Designing a minibinder against a DUF3060 protein

The target is a DUF3060 domain-containing protein from Acidovorax.

Target sequence: MFISLLSACGGSSDEGHVVTVDGISMDKTINKTGRYDLEVTGARNDVTVSAGNTVGRIIVAGVNNRIFVLETATVERIELDGSGNTVYVPKGHKPPVTRHGNNNDVIER

Starting binder sequence: SPDEYISEEQQKEFKSKFIKFVRENFSDEDPKEIKRAVRELFSLLNKGPVKLSDLQKKLRKLIKVASKGEGSIIEALNKLVDIYEEVFQ

Predicted structure:
């Protein structure tokens, strides 16, 4: 199971890591086994959470980031901060959402 | 590659556009963290050849501190990302 040195600040066993995306106009697909948190910052990053993945928290900050949670992936909760950030979740999947900042959205599709 | 120096043409173009952008979108009344991030980016651009990774780091810092702001600062960040994409992509 995957263990990240960066997650040492708060990580637990193999299922407790944090994946961080901090870029400008990056396009990244995440496909991991086990439960992880996702943090996205920076600007205009497109991040895809692969089907079947299990995500605890999604935390999005920065400007105009887009996060695509694919079919059968699950998210326990979403926190949006910054401006113009969007998380797309599968139809019928409605995790709790905390919004700060401006023009941040969660959209079912 | 992020470890490569940006071309002299790219550096001049970005610097020219960044000067105009700062003049049009920021002021002395902006938060101190934003003003500092702007000054650090100018310092990088004025010291000689610039690695793309160093430019990206300074841009991400400016974006991070300004993304806590509201109103016109957020709109300015969109224009800044447009400039970055125009020059480097």
């Amino acid at each position: 199971m995957f263990i990240s040195l960066l997650s040492a600040c708060g990580g637990s066993s193999d299922e407790g890591h944090v994946v961080t995306v901090d870029g400008i106009s990056m396009d990244k697909t995440i496909n991991k086994t086990g439960r992880y948190d996702l943090e996205v910052t920076g600007a205009r990053n497109d991040v895809t959470v692969s089907a079947g993945n299990t995500v605890g928290r999604i935390i999005v900050a920065g400007v105009n980031n887009r996060i695509f949670v694919l079919e059968t992936a699950t998210v326990e909760r979403i926190e949006l901060d910054g401006s113009g950030n969007t998380v797309y979740v599968p139809k019928g999947h409605k995790p709790p959402v905390t919004r700060h900042g401006n023009n941040n959205d969660v959209i079912e599709r | 590659s992020p470890d490569e120096y940006i071309s002299e043409e790219q550096q001049k173009e970005f610097k020219s556009k960044f000067i105009k952008f700062v003049r049009e979108n920021f002021s002395d009344e902006d938060p101190k963290e934003i003003k500092r991030a702007v000054r650090e980016l100018f310092s990088l651009l004025n010291k000689g050849p610039v690695k793309l990774s160093d430019l990206q780091k300074k841009l991400r810092k400016l974006i991070k501190v300004a993304s806590k702001g509201e109103g016109s600062i957020i709109e300015a960040l969109n224009k800044l990302v447009d400039i970055y994409e125009e020059v480097f992509q």

All structures and effects described here come from a prediction model rather than measurement, so real binding may differ.

We begin by changing the binder's V to S at position 81, in helix 4. This design is predicted to bind worse than the start. V81 rests against the target's R44, and with serine the model cannot place the binder reliably. A small polar side chain probably makes a poor partner for arginine's hydrocarbon stem. The starting design remains the running best.

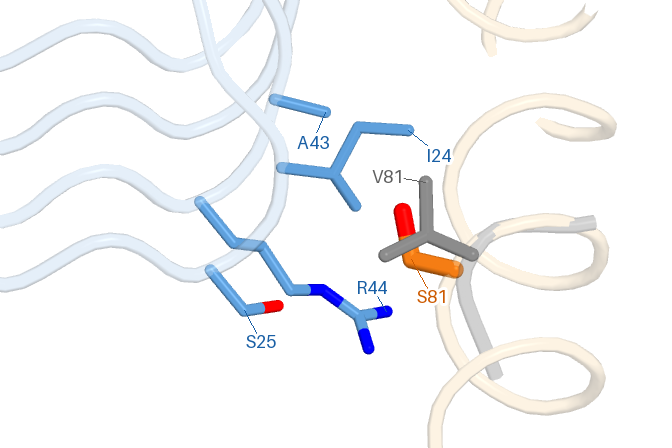
V to S at position 81, overlaid on the starting pose near target I24, S25, A43 and R44, with the old side chain gray, the new one orange and target residues blue. Throughout, dashed lines are the polar contacts of just the one model drawn; a bond that most other predictions lack is treated as absent in the text.

Next come V to M at position 81 and E to R at position 85. Together they are expected to reduce affinity greatly. The binder's E85 hydrogen-bonds to target S25 and forms a salt bridge with target R44, while the variant has no dependable pose. Arginine facing arginine would be repulsive, although methionine may also fit poorly where valine sat. Neither substitution is kept.

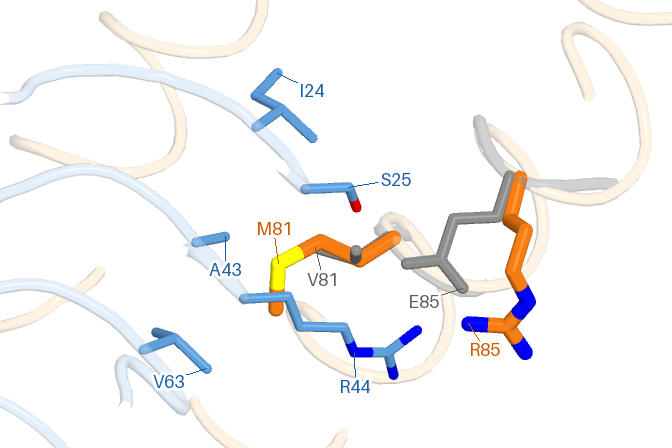
V to M at position 81 and E to R at position 85, overlaid on the starting pose near target I24, S25, A43, R44 and V63.

Now we change F to L at position 21, in helix 1, and the design is predicted to bind much better. Neither side chain makes lasting contact with the target. Elsewhere, though, binder S67 gains a backbone-to-backbone hydrogen bond with target S83, and binder K68 settles against target D81 in a salt bridge. Perhaps the smaller leucine lets the binder's helices adjust, an indirect effect that the contacts cannot establish. This design becomes the running best.

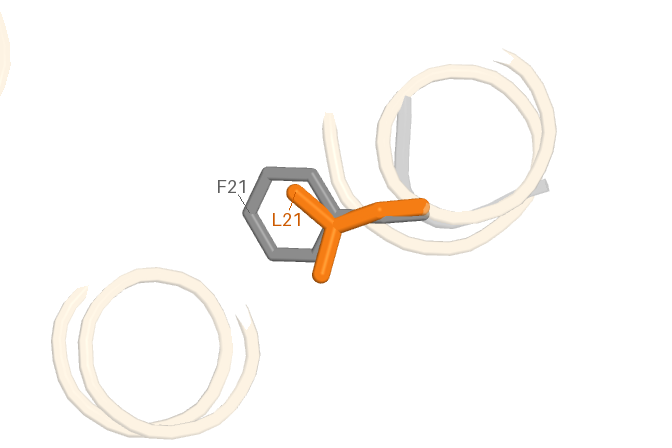
F to L at position 21, with no target residue near enough to show.

In helix 3, we try I to K at position 63. A large drop in affinity is expected. In the running best, I63 lies against the target's I24, G42 and A43, a patch of small or nonpolar residues. With lysine, no reliable pose emerges. The likely problem is a charge placed where it would lose water without finding a partner. We keep isoleucine.

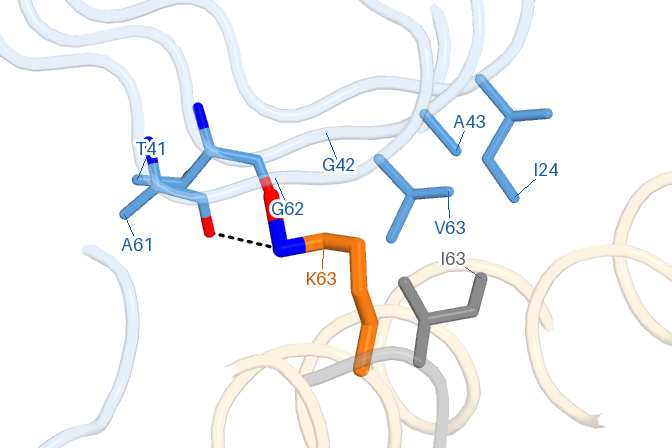
I to K at position 63, near target I24, G42, A43 and V63.

Another design pairs R to H at position 60 with N to Y at position 78. It is predicted to bind far worse. R60 lies along target D22, G23 and I24 and forms a salt bridge with D22, whereas histidine touches D22 and T41 without that bridge. N78 has a backbone hydrogen bond with target R44 and another hydrogen bond to N64. Tyrosine gives these up, leaning on N64 and bonding to target S83 instead.

Binder V81 gains contact with target A43, but binder S67 loses its hydrogen bonds to target S83. The bulky tyrosine may disturb this polar network, though we cannot separate the two substitutions. Both are dropped.

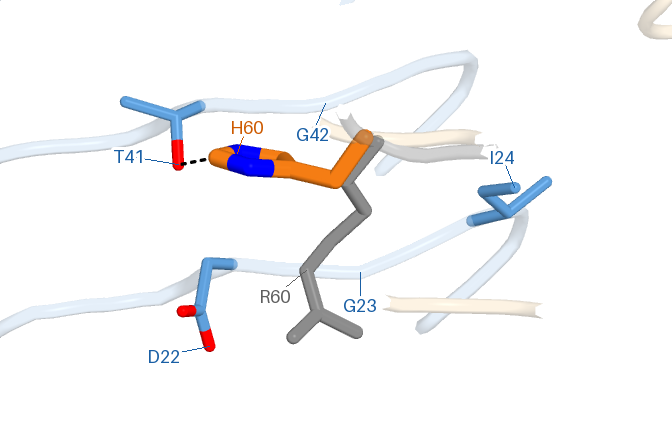
R to H at position 60, near target D22, G23, I24, T41 and G42.

We then combine L to V at position 59 with I to Q at position 74, which is expected to reduce affinity sharply. Valine still touches target I24, as leucine does, and glutamine replaces packing against target S83 with a hydrogen bond. Meanwhile, binder I63 loses target I24 and binder K68 loses target G82. Either substitution could loosen the nonpolar packing, and the new hydrogen bond apparently does not compensate. The running best stands.

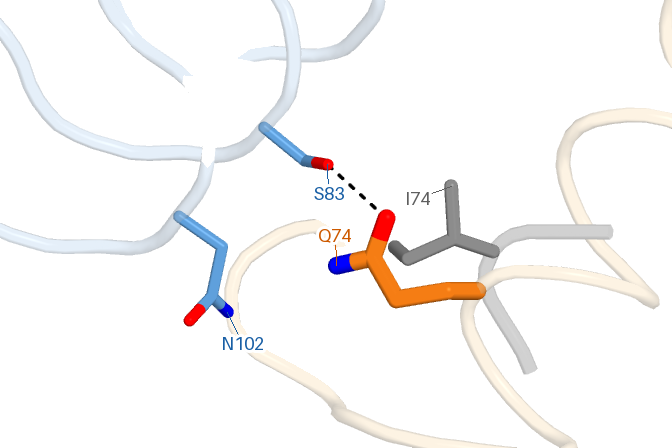
I to Q at position 74, near target S83 and N102.

Take Q to L at position 56 together with L to Y at position 59. This helix 3 pair is predicted to bind much worse. Position 56 only grazes target I24 with either side chain, and tyrosine at 59 maintains contact with I24. But binder R60 comes away from target G23 and I24, and binder I63 from target A43, even as binder V81 reaches A43. The large ring may crowd its neighbors off the surface, though it is not tested alone. We keep neither.

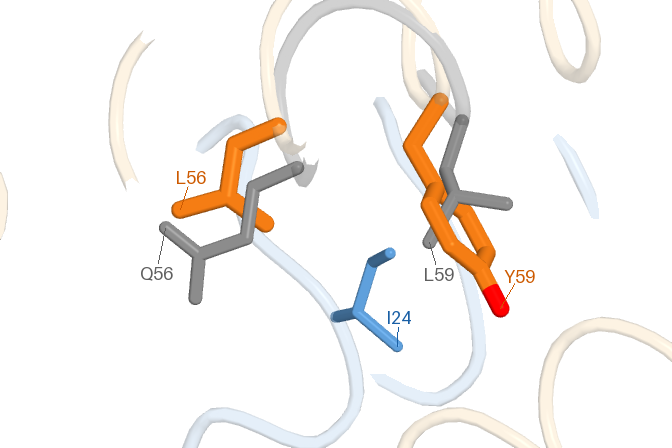
Q to L at position 56 and L to Y at position 59, beside target I24.

Our next design has S to A at position 67 and Q to L at position 89. The pair is expected to enhance affinity. Like serine, A67 sits against target G62 and keeps the backbone hydrogen bonds with target S83, so the serine hydroxyl appears dispensable. At the binder's tip, Q89 brushes target I24 and S25, while leucine brushes only S25. Alanine generally favors helices, which may help, but the contacts neither explain the gain nor tell us which substitution supplies it. Both enter the running best.

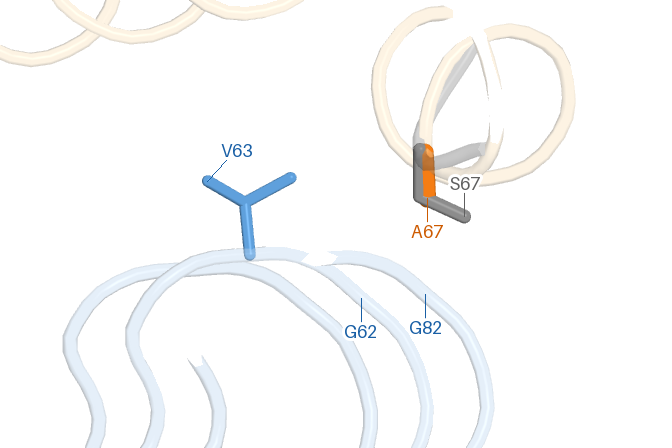
S to A at position 67, near target G62, V63 and G82.

At the same site, we try A to I at position 67, and the binder is predicted to bind far worse. Isoleucine still touches target G62, but the backbone hydrogen bonds with target S83 disappear. Binder I63 also loses target A43, and binder K68 loses its packing on target D81 and G82. Serine and alanine both allow a close approach here, and a bulky branched side chain probably holds the backbones apart. Alanine stays.

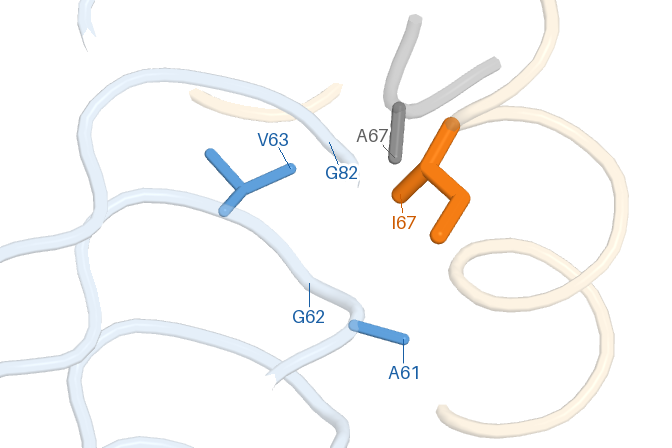
A to I at position 67, near target A61, G62, V63 and G82.

Now consider R to I at position 60, alone. The model expects this to enhance affinity substantially. In the running best, arginine touches target D22 and I24 and forms the salt bridge with D22. Isoleucine sacrifices that bridge but covers D22, G23, I24, T41 and G42. Binder K64 now reaches target T41 and A61, and binder K68 reaches target H100 while losing G82.

Glycines leave the target's backbone exposed, and a compact nonpolar side chain can plausibly nestle against it better than a long charged one or the polar histidine tried earlier. That fit seems worth more than the salt bridge. This is our new running best.

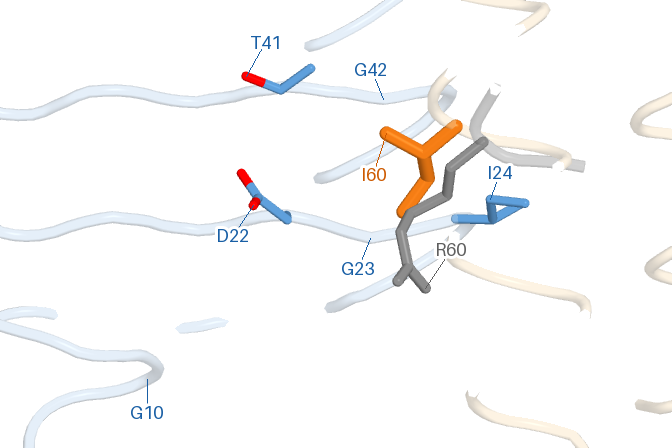
R to I at position 60, near target D22, G23, I24, T41 and G42.

One helical turn along, we change K to L at position 64. The result is predicted to bind much worse. Lysine lies against target T41 and A61, and leucine touches both and adds G62. However, the binder shifts, separating its I60 from target T41 and its I63 from target G42, and breaking the backbone-to-backbone hydrogen bond between its A67 and target S83. In this design, a local gain seems to cost the neighbors their fit. We retain lysine.

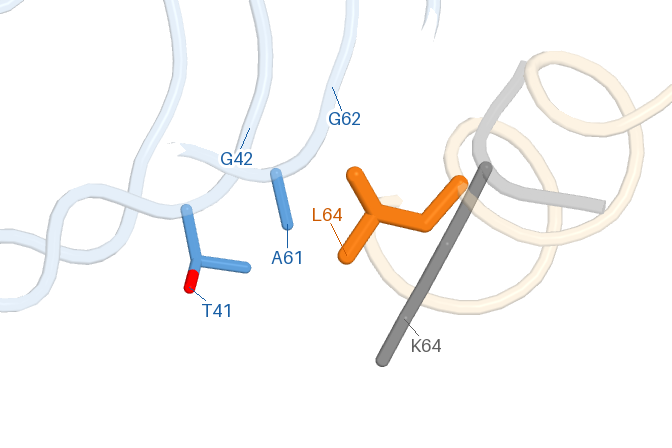
K to L at position 64, near target T41, G42, A61 and G62.

With I to V at position 74, predicted affinity is about the same. Both side chains rest against target S83, suggesting that this contact can do without isoleucine's extra carbon. The running best is unchanged.

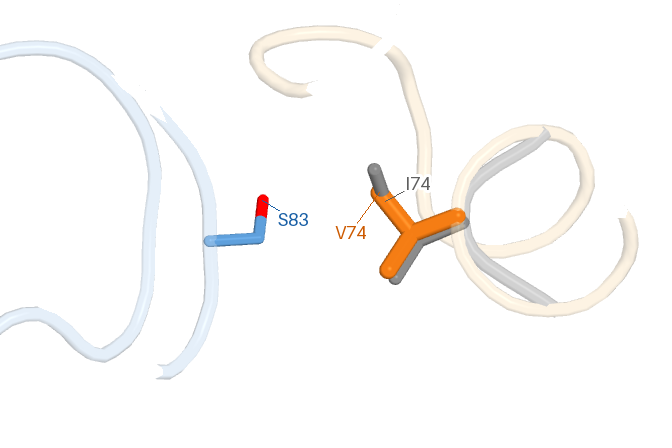
I to V at position 74, beside target S83.

Changing Y to N at position 5 is expected to leave affinity essentially unaltered. This loop near the binder's beginning has no persistent target contact with either residue, so removing the ring takes nothing from the interface. The substitution is not adopted.

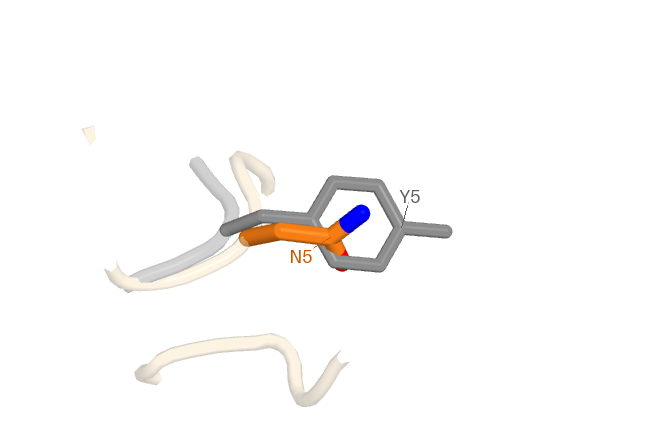
Y to N at position 5, with no target residue in range.

For E to N at position 75, the design is predicted to bind about as well as the running best. Although it sits in helix 4 beside the binder's I74, neither side chain steadily engages the target, which may be why the lost charge matters little. Glutamate stays.

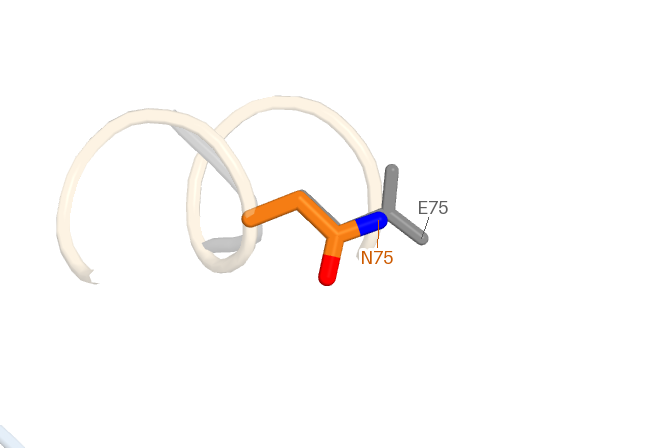
E to N at position 75, with no target residue close enough to draw.

We return to K to L at position 64, now with E to K at position 8. Little change in affinity is expected. Position 8, in helix 1, has no regular target contact before or after, and L64 touches target T41 and A61 as lysine does. Binder I63 trades target G42 for V63, binder K68 trades packing on target D81 for G82, and binder I60 loses target T41. The contacts do not explain why this pair fares better than L64 alone, so leucine's penalty is evidently not fixed. Neither substitution is carried forward.

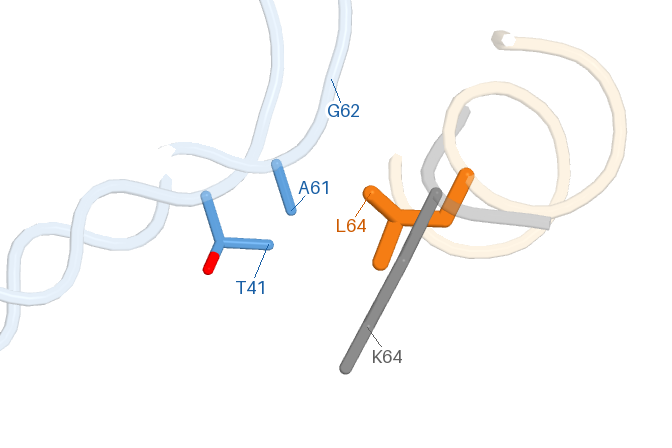
K to L at position 64, near target T41, A61 and G62.

Then K to L at position 64 is paired with I to V at position 74. This combination is predicted to bind far worse. The running best uses these positions to touch target T41, A61 and S83, but the variant cannot be placed with any certainty. Since V74 alone is neutral and L64 alone is costly, leucine is the likelier cause, with the caution that it is tolerated alongside K8. We discard the pair.

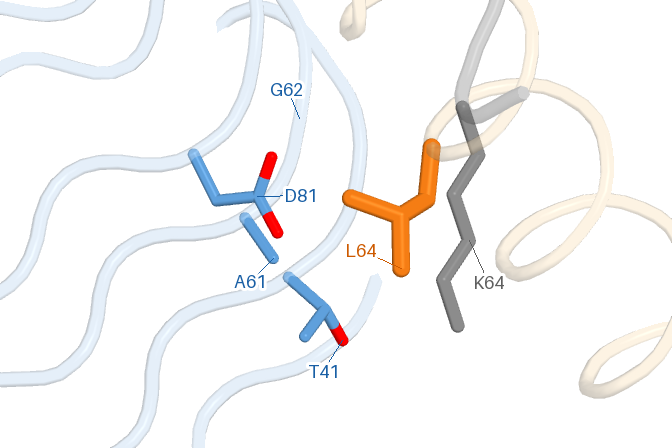
K to L at position 64, near target T41, A61, G62 and D81.

Back in helix 1, S to A at position 16 makes no clear difference to predicted affinity. Neither residue holds a contact with the target. Binder E85 picks up some packing against target R44, apparently with little benefit, and we stay with the running best.

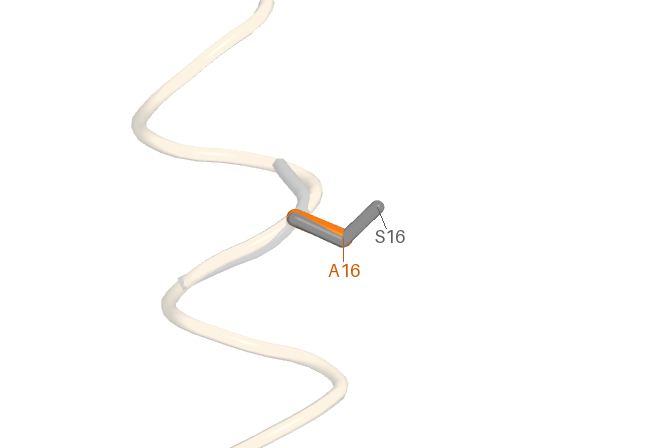
S to A at position 16, with no target residue nearby.

We also try D to F at position 30 with I to V at position 74. Affinity is expected to hold roughly level. Position 30 lies in a loop with no sustained target contact either way, and valine again preserves contact with target S83. Binder E85 gains packing on target R44, while binder I63 loses target A43 and binder K64 loses target A61. These changes may offset one another. The pair is not kept.

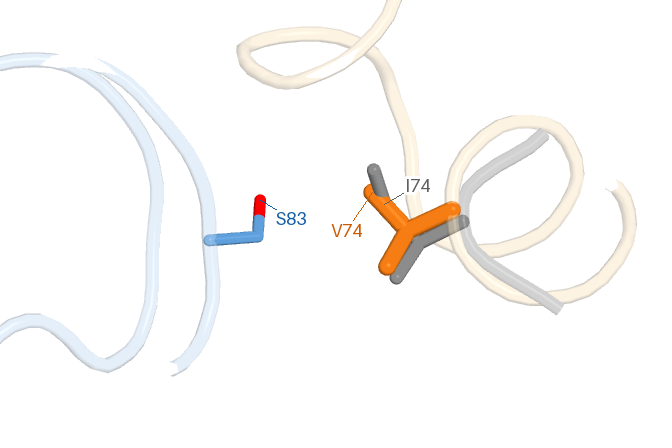
I to V at position 74, next to target S83.

The best design overall carries F to L at position 21, R to I at position 60, S to A at position 67 and Q to L at position 89. It is predicted to bind far better than the start, with a confidently modelled interface.

Its sequence: SPDEYISEEQQKEFKSKFIKLVRENFSDEDPKEIKRAVRELFSLLNKGPVKLSDLQKKLIKLIKVAAKGEGSIIEALNKLVDIYEEVFL

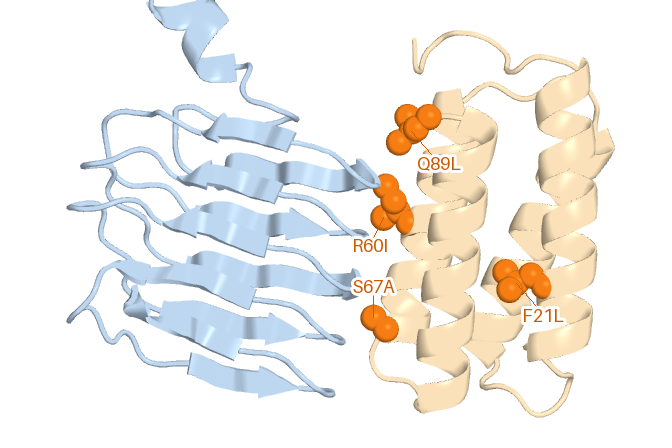
The whole final complex, with the target pale blue, the binder pale orange and the side chains that differ from the start as orange spheres.

So what does this target want? The predictions favor nonpolar side chains of moderate size on the binder's helix 3. L59, I60 and I63, joined by Y84 from helix 4, gather around target I24, with I60 and I63 extending over the neighboring glycine-rich surface. They favor a small residue at binder position 67, where the backbone hydrogen-bonds to target S83. Lysine is the safer choice at binder position 64, against target T41 and A61, while binder K68 pairs with target D81.

On helix 4, the favored designs surround target R44 with the binder's nonpolar V81, acidic D82 and E85, and N78, which also hydrogen-bonds to target N64. Isoleucine or valine serves at binder position 74. Away from the interface, leucine is favored at position 21, while the other substitutions tried bring no clear gain.

The predictions argue against lysine at binder position 63, bulk at 67, serine at 81 and, less consistently, leucine at 64. Tyrosine at 59 or 78, valine at 59, glutamine at 74 and arginine at 85 are also suspect, though each is tested only in a pair. Above all, the predictions favor side chains that fit while leaving their neighbors' contacts and the backbone hydrogen bonds in place.